The target was 8-oxo-dGTP diphosphatase from Actinomycetes.

Target sequence: MSHDLDTCVVAAAIVDDFQRPRRLLAARRTHPAELSGWWELPGGKVDGAESPVDALHRELKEELGIGAELGAEISGPADGLWPLRPGLVMRVWWAMIIEGSPEPLQDHDRICWLGPSEWLNVPWLPSDTAVIAHIIDARRSGSVDHTPDST

Starting minibinder: SFLKEILSGMSPEDREEFIKELLRLIQAAMAAIVRASLSSGGDPESRKLRDKLFSEFIALFFELVPR

All structures and outcomes here are in silico predictions from a model's assessment of the interface, not measurements.

## Mutant 1

F54Y/F61W scored far below the starting design. On binder helix 3, Tyr54 kept target Ala130 and added Ala133, while Trp61 extended to target Trp38. Elsewhere, binder Arg67 lost its salt bridges to target Glu40 and Asp128, and binder Phe62 left target Ser127. The larger rings may have displaced their neighbours.

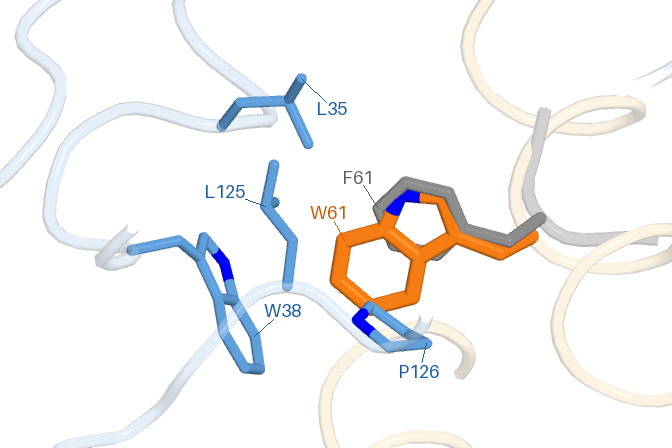
F61W, with the old side chain in gray, the new one in orange and target Leu35, Trp38, Leu125 and Pro126 in blue. Only one of the repeated predictions is pictured each time, with dashes for its possible hydrogen bonds; the text goes by what most predictions agree on, which may be fewer bonds.

## Mutant 2

I58Q/V65N underperformed the starting design in silico. On helix 3, Gln58 traded packing against target Leu84 and Pro126 for hydrogen bonds to the Pro83 and Leu84 backbone. In the binder's tail, Asn65 lost target Leu35. The polar contacts probably did not repay the lost hydrophobic ones.

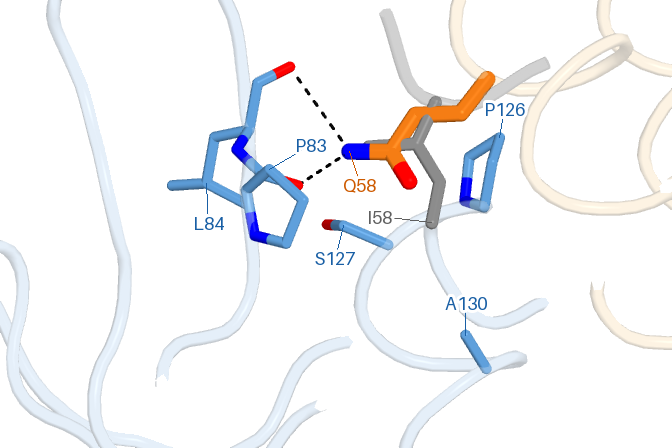
I58Q beside target Pro83, Leu84, Pro126 and Ser127.

## Mutant 3

E16I/R47K/R67I outperformed the starting design in silico and became the incumbent. On helix 2, Ile16 packed against target Ala33 and Glu34, which glutamate had only grazed, perhaps also relieving charge repulsion. Binder Lys47 retained the salt bridge to target Asp137. Terminal Ile67 gave up arginine's contacts, including salt bridges to target Glu40 and Asp128, and settled against target Pro32 and Leu35. No single mutation could be credited.

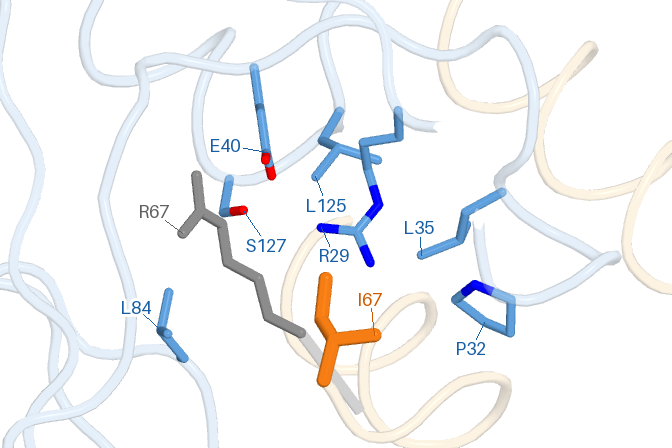
R67I with target Arg29, Pro32, Leu35 and Glu40.

## Mutant 4

With K20R/M30Q the modelled interface improved, and both mutations joined the incumbent. On helix 2, Arg20 kept lysine's packing against target Glu34 and added hydrogen bonds to the backbone of target Ala33, Glu34 and Ser36. Binder Gln30 preserved methionine's contacts with target Pro126 and Thr129 while bonding to the Pro126 backbone. These additions apparently outweighed the packing lost at target Leu120 and Ala133.

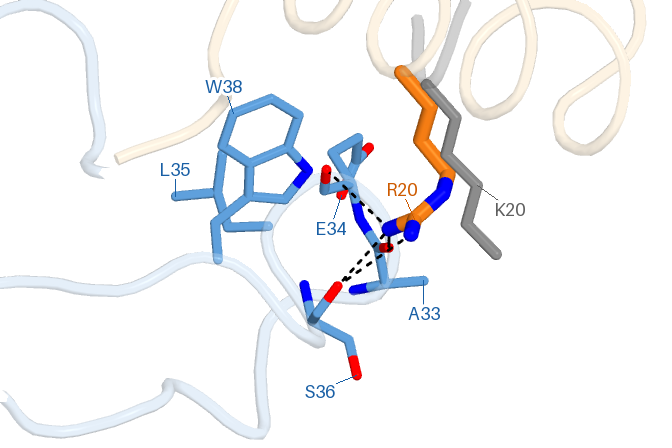
K20R alongside target Ala33, Glu34 and Ser36.

## Mutant 5

I16E/L23M/F61Y was predicted to bind worse than the incumbent. Binder Glu16 and Tyr61 kept their predecessors' partners, and Met23 added target Leu35, so the contacts did not explain the decline. Returning a negative charge beside target Glu34 was one possible cost.

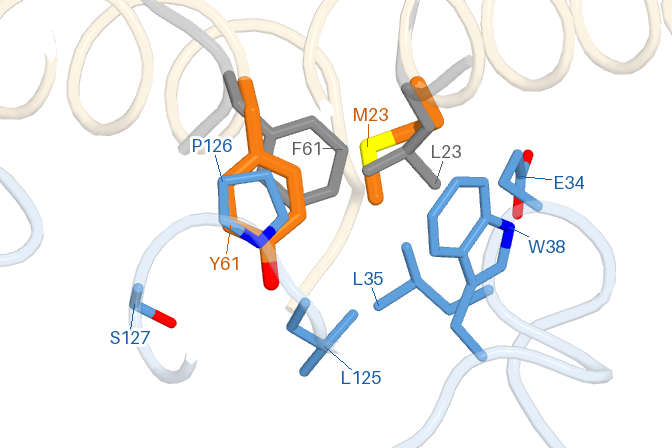
L23M/F61Y among target Leu35, Trp38 and Pro126.

## Mutant 6

The modelled interface deteriorated sharply with R50E/F62H. On helix 3, Glu50 lost arginine's salt bridge to target Asp137, putting an acid where a positive charge had been. Binder His62 still touched target Leu84 and Arg85, but lacked phenylalanine's packing against target Ser127 and its backbone hydrogen bond to Arg85. Either loss could have been responsible.

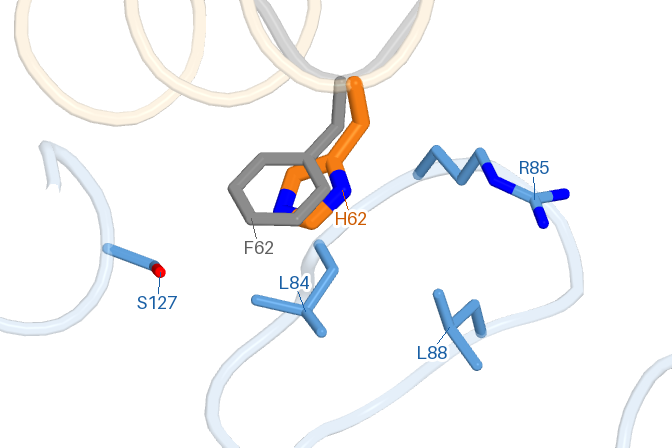
F62H near target Leu84, Arg85 and Ser127.

## Mutant 7

R20V/F62Y/V65P scored far below the incumbent. Binder Val20, short and nonpolar, could not reproduce arginine's hydrogen bonds, and nearby Ile16 came off target Ala33 and Glu34. Binder Tyr62 lost target Ser127 and the hydrogen bond to Arg85, while Pro65 in the tail left target Leu35. Both contacting helices thus gave up interactions.

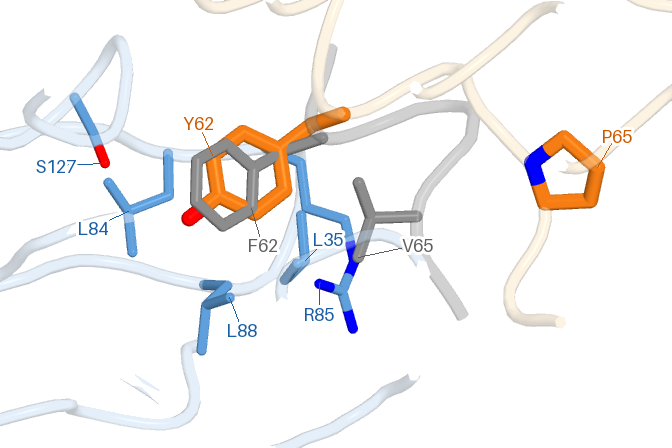
F62Y/V65P with target Leu35, Leu84, Arg85 and Ser127.

## Mutant 8

I19R/L38N/F62M was predicted to be harmful. On helix 2, Arg19 added a salt bridge to target Glu34, and Asn38 replaced packing against target Arg140 with a hydrogen bond. Binder Met62 shed the same contacts as histidine and tyrosine had, a loss the new polar interactions may have failed to offset.

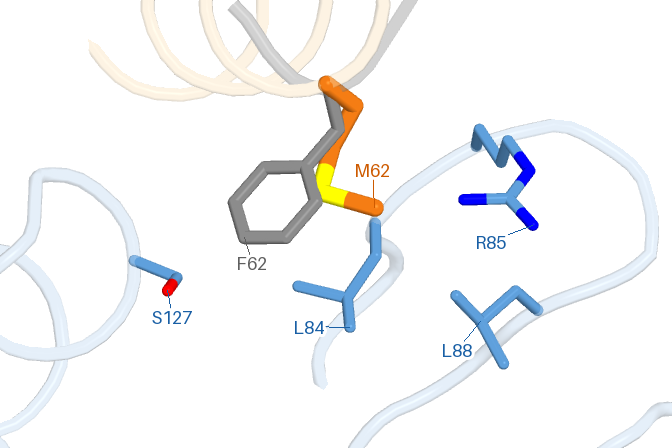
F62M beside target Leu84, Arg85 and Ser127.

## Mutant 9

L23R/F54Y heavily underperformed in silico. Binder Arg23 lost leucine's contact with target Pro126 and bonded to the target Ser36 backbone, while binder Tyr54 reached beyond target Ala130 to bond to the Pro126 backbone. The binder shifted, and its Arg20 lost hydrogen bonds to target Glu34 and Ser36. Accommodating new polar groups in a hydrophobic patch may have driven the movement.

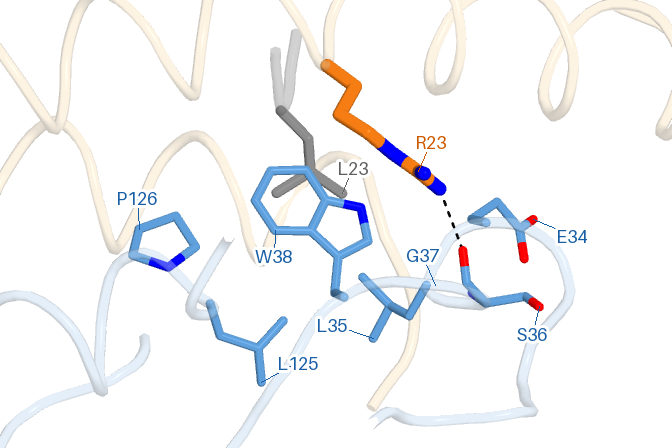
L23R among target Ser36, Trp38 and Pro126.

## Mutant 10

R50A/I58V scored below the incumbent. Both mutations shortened helix 3 side chains: Ala50 gave up the salt bridge to target Asp137, and Val58 no longer reached target Pro126. Binder Lys47, whose hold on target Asp137 had faded in the incumbent, paired with it again and perhaps softened the loss.

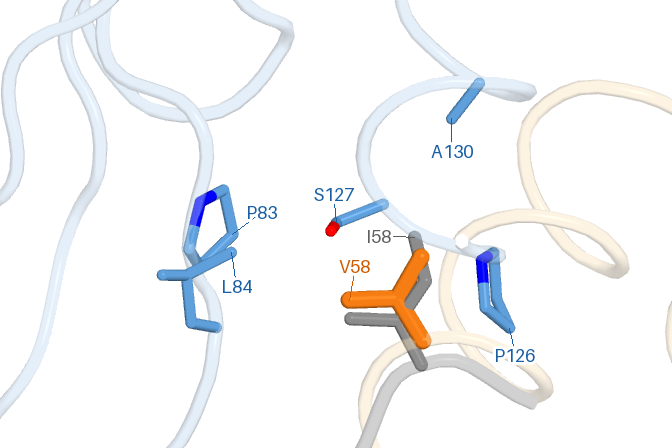
I58V near target Leu84, Pro126 and Ser127.

## Mutant 11

Q27M/K47R scored about level with the incumbent and was not kept. Binder Met27 extended from target Trp38 to Pro123 and Pro126, and binder Arg47 formed a salt bridge with target Asp137, which lysine had only brushed. Binder Leu23 lost target Pro126, so some packing may simply have changed hands.

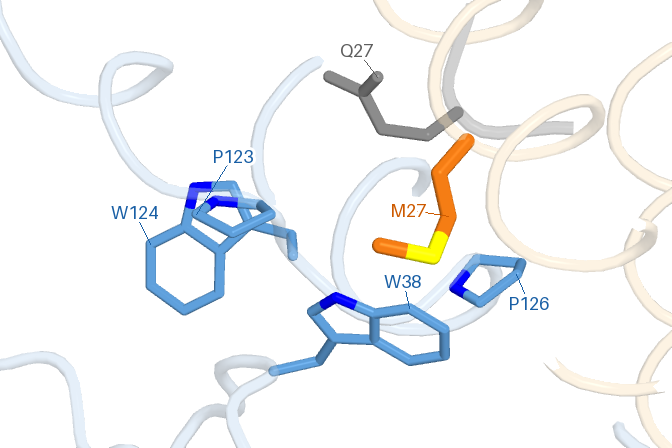
Q27M alongside target Trp38, Pro123 and Pro126.

## Mutant 12

I16L/P66A was predicted to bind worse. Binder Leu16 met target Ala33 and Glu34 as isoleucine had, and Ala66 in the tail lost only a glancing contact with target Glu34. The contacts offered little explanation, although removing proline might have loosened the tail.

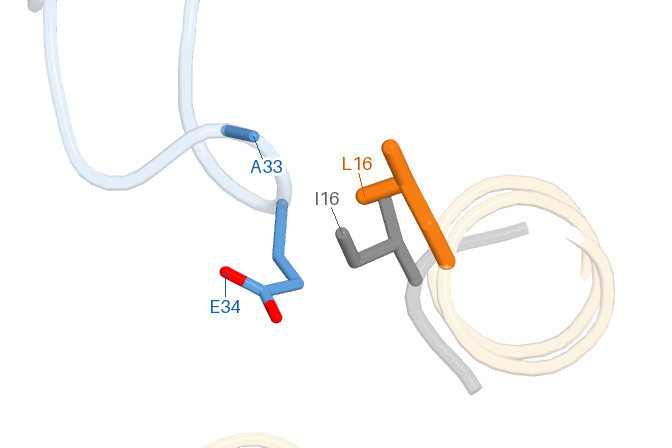
I16L beside target Ala33 and Glu34.

## Mutant 13

R50F/I58E/F62M was predicted to be very harmful. Contacts thinned along helix 3: Phe50 could not pair with target Asp137, Glu58 lost isoleucine's packing around target Leu84 and Pro126, and Met62 again lacked target Ser127 and the Arg85 hydrogen bond. A carboxylate probably suited the hydrophobic surroundings of position 58 poorly.

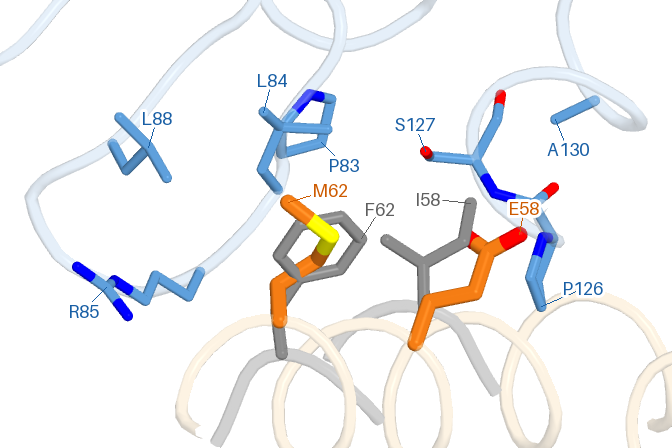
I58E/F62M with target Leu84, Arg85, Pro126 and Ser127.

## Mutant 14

With G42K/R50P the modelled interface deteriorated greatly. In a binder loop, Lys42 lost glycine's faint contact with target Arg140. Binder Pro50 removed the salt bridge to target Asp137 and, lacking a backbone NH, may have distorted helix 3. Consistent with that, binder Phe54, a turn away, left target Ala130.

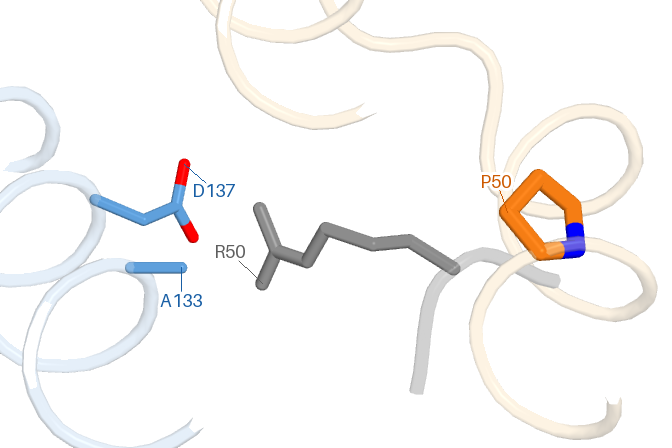
R50P near target Ala133 and Asp137.

## Mutant 15

I19M/F61V was predicted to be harmless but offered no gain, so the incumbent stayed. Binder Met19 lay against target Glu34 as isoleucine had. Binder Val61 lost target Leu35 and only skimmed Pro126, suggesting that the ring was dispensable, though new contacts such as binder Glu63 against target Pro86 may have compensated.

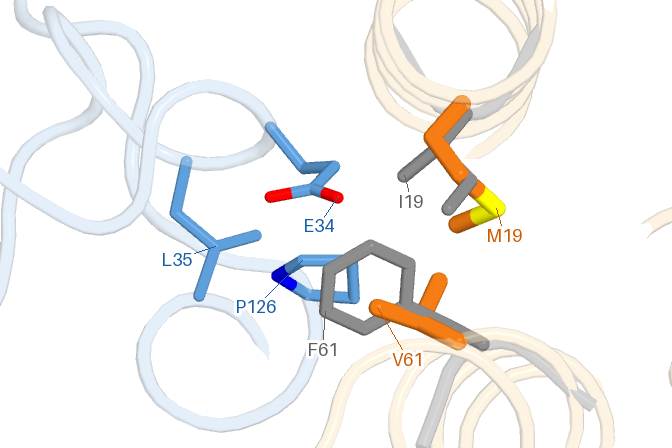
I19M/F61V with target Glu34, Leu35 and Pro126.

## Mutant 16

F61W/F62N scored far below the incumbent. Binder Trp61 added target Leu125. Binder Asn62 lost packing against target Leu84 and Ser127, and bonded to the Leu84 backbone instead of Arg85. Extra bulk at position 61 apparently could not replace the neighbouring phenylalanine, and may itself have been costly.

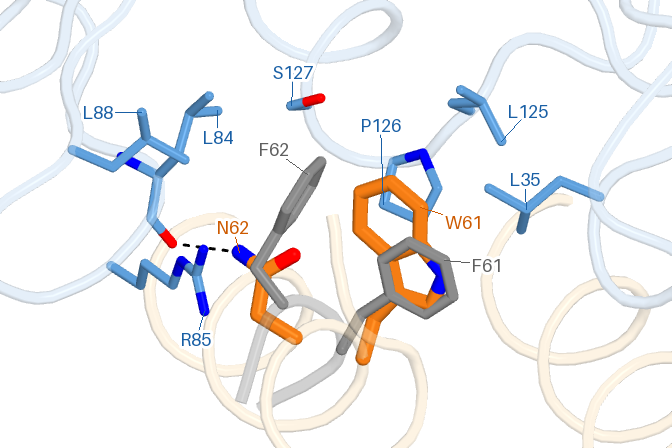
F61W/F62N among target Leu35, Leu84, Arg85 and Leu125.

## Mutant 17

I26K/Q27Y was predicted to bind much worse. On helix 2, Tyr27 kept target Trp38, added Val122 and Pro123, and hydrogen-bonded to the target backbone. Binder Lys26, however, lost isoleucine's contact with target Pro126. Uncovering that proline may have outweighed the gains, though neither mutation was tested alone.

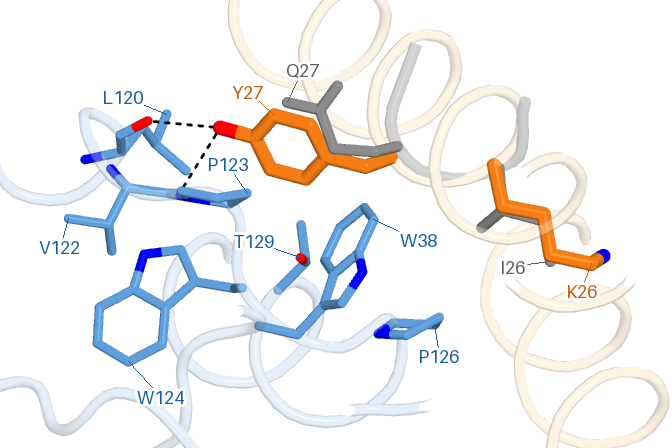
I26K/Q27Y beside target Trp38, Val122, Pro123 and Pro126.

## Mutant 18

I16V/E63D left the modelled interface about as good as before and was not carried forward. Binder Val16 preserved the packing against target Ala33 and Glu34, so a smaller β-branched side chain seemed sufficient. On helix 3, Asp63 lost only a marginal contact with target Arg85.

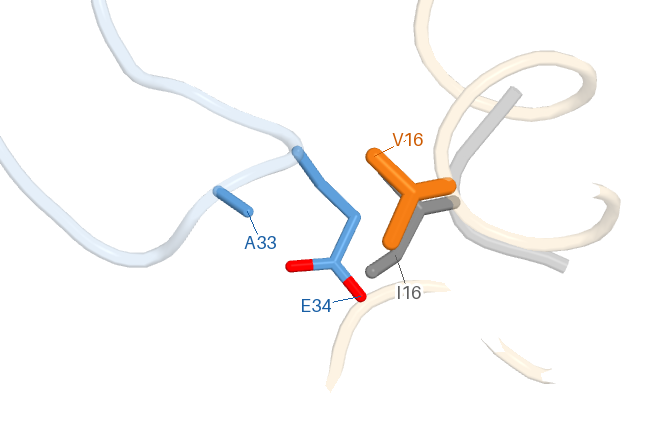
I16V next to target Ala33 and Glu34.

## Final design

The best design was mutant 4, which carried E16I/K20R/M30Q/R47K/R67I. It scored far above the start, with a confidently predicted interface.

Final sequence: SFLKEILSGMSPEDRIEFIRELLRLIQAAQAAIVRASLSSGGDPESKKLRDKLFSEFIALFFELVPI

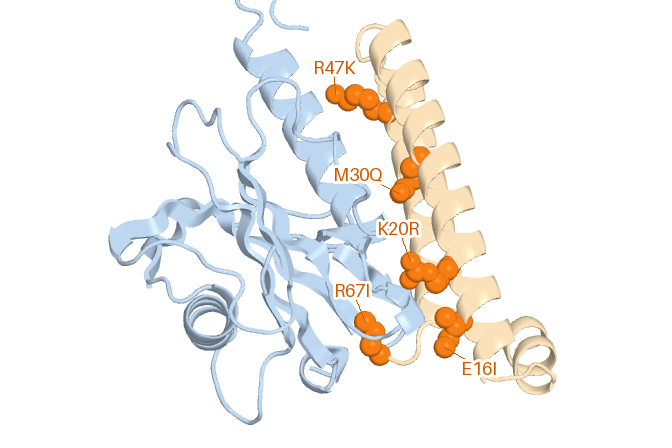
The final complex, with the target in pale blue, the binder in pale orange and side chains that differ from the start as orange spheres.

## What the predictions favored

Binder helices 2 and 3 carried the interface. Because mutations always came in groups, the preferences at each position are inferences.

On helix 2, the predictions favored isoleucine or valine at position 16 against target Ala33 and Glu34, and isoleucine or methionine at 19. Binder Arg20 and Gln30 combined packing with hydrogen bonds to the target backbone, while hydrophobic Leu23 and Ile26 covered the patch formed by target Trp38 and Pro126.

On helix 3, they favored Arg50 opposite target Asp137, Phe54 against target Ala130, and Ile58 and Phe62 against target Leu84 and Ser127. Binder position 47 accepted lysine or arginine, position 61 tolerated valine, and the terminal salt bridges were expendable.

Every mutant that replaced binder Arg50, Ile58 or Phe62 scored lower, as did those with larger rings at 54 or 61 or a charge at 23 or 26. Overall, the predictions favored adding hydrogen bonds where a side chain kept its packing, and disfavored trading that packing away for them.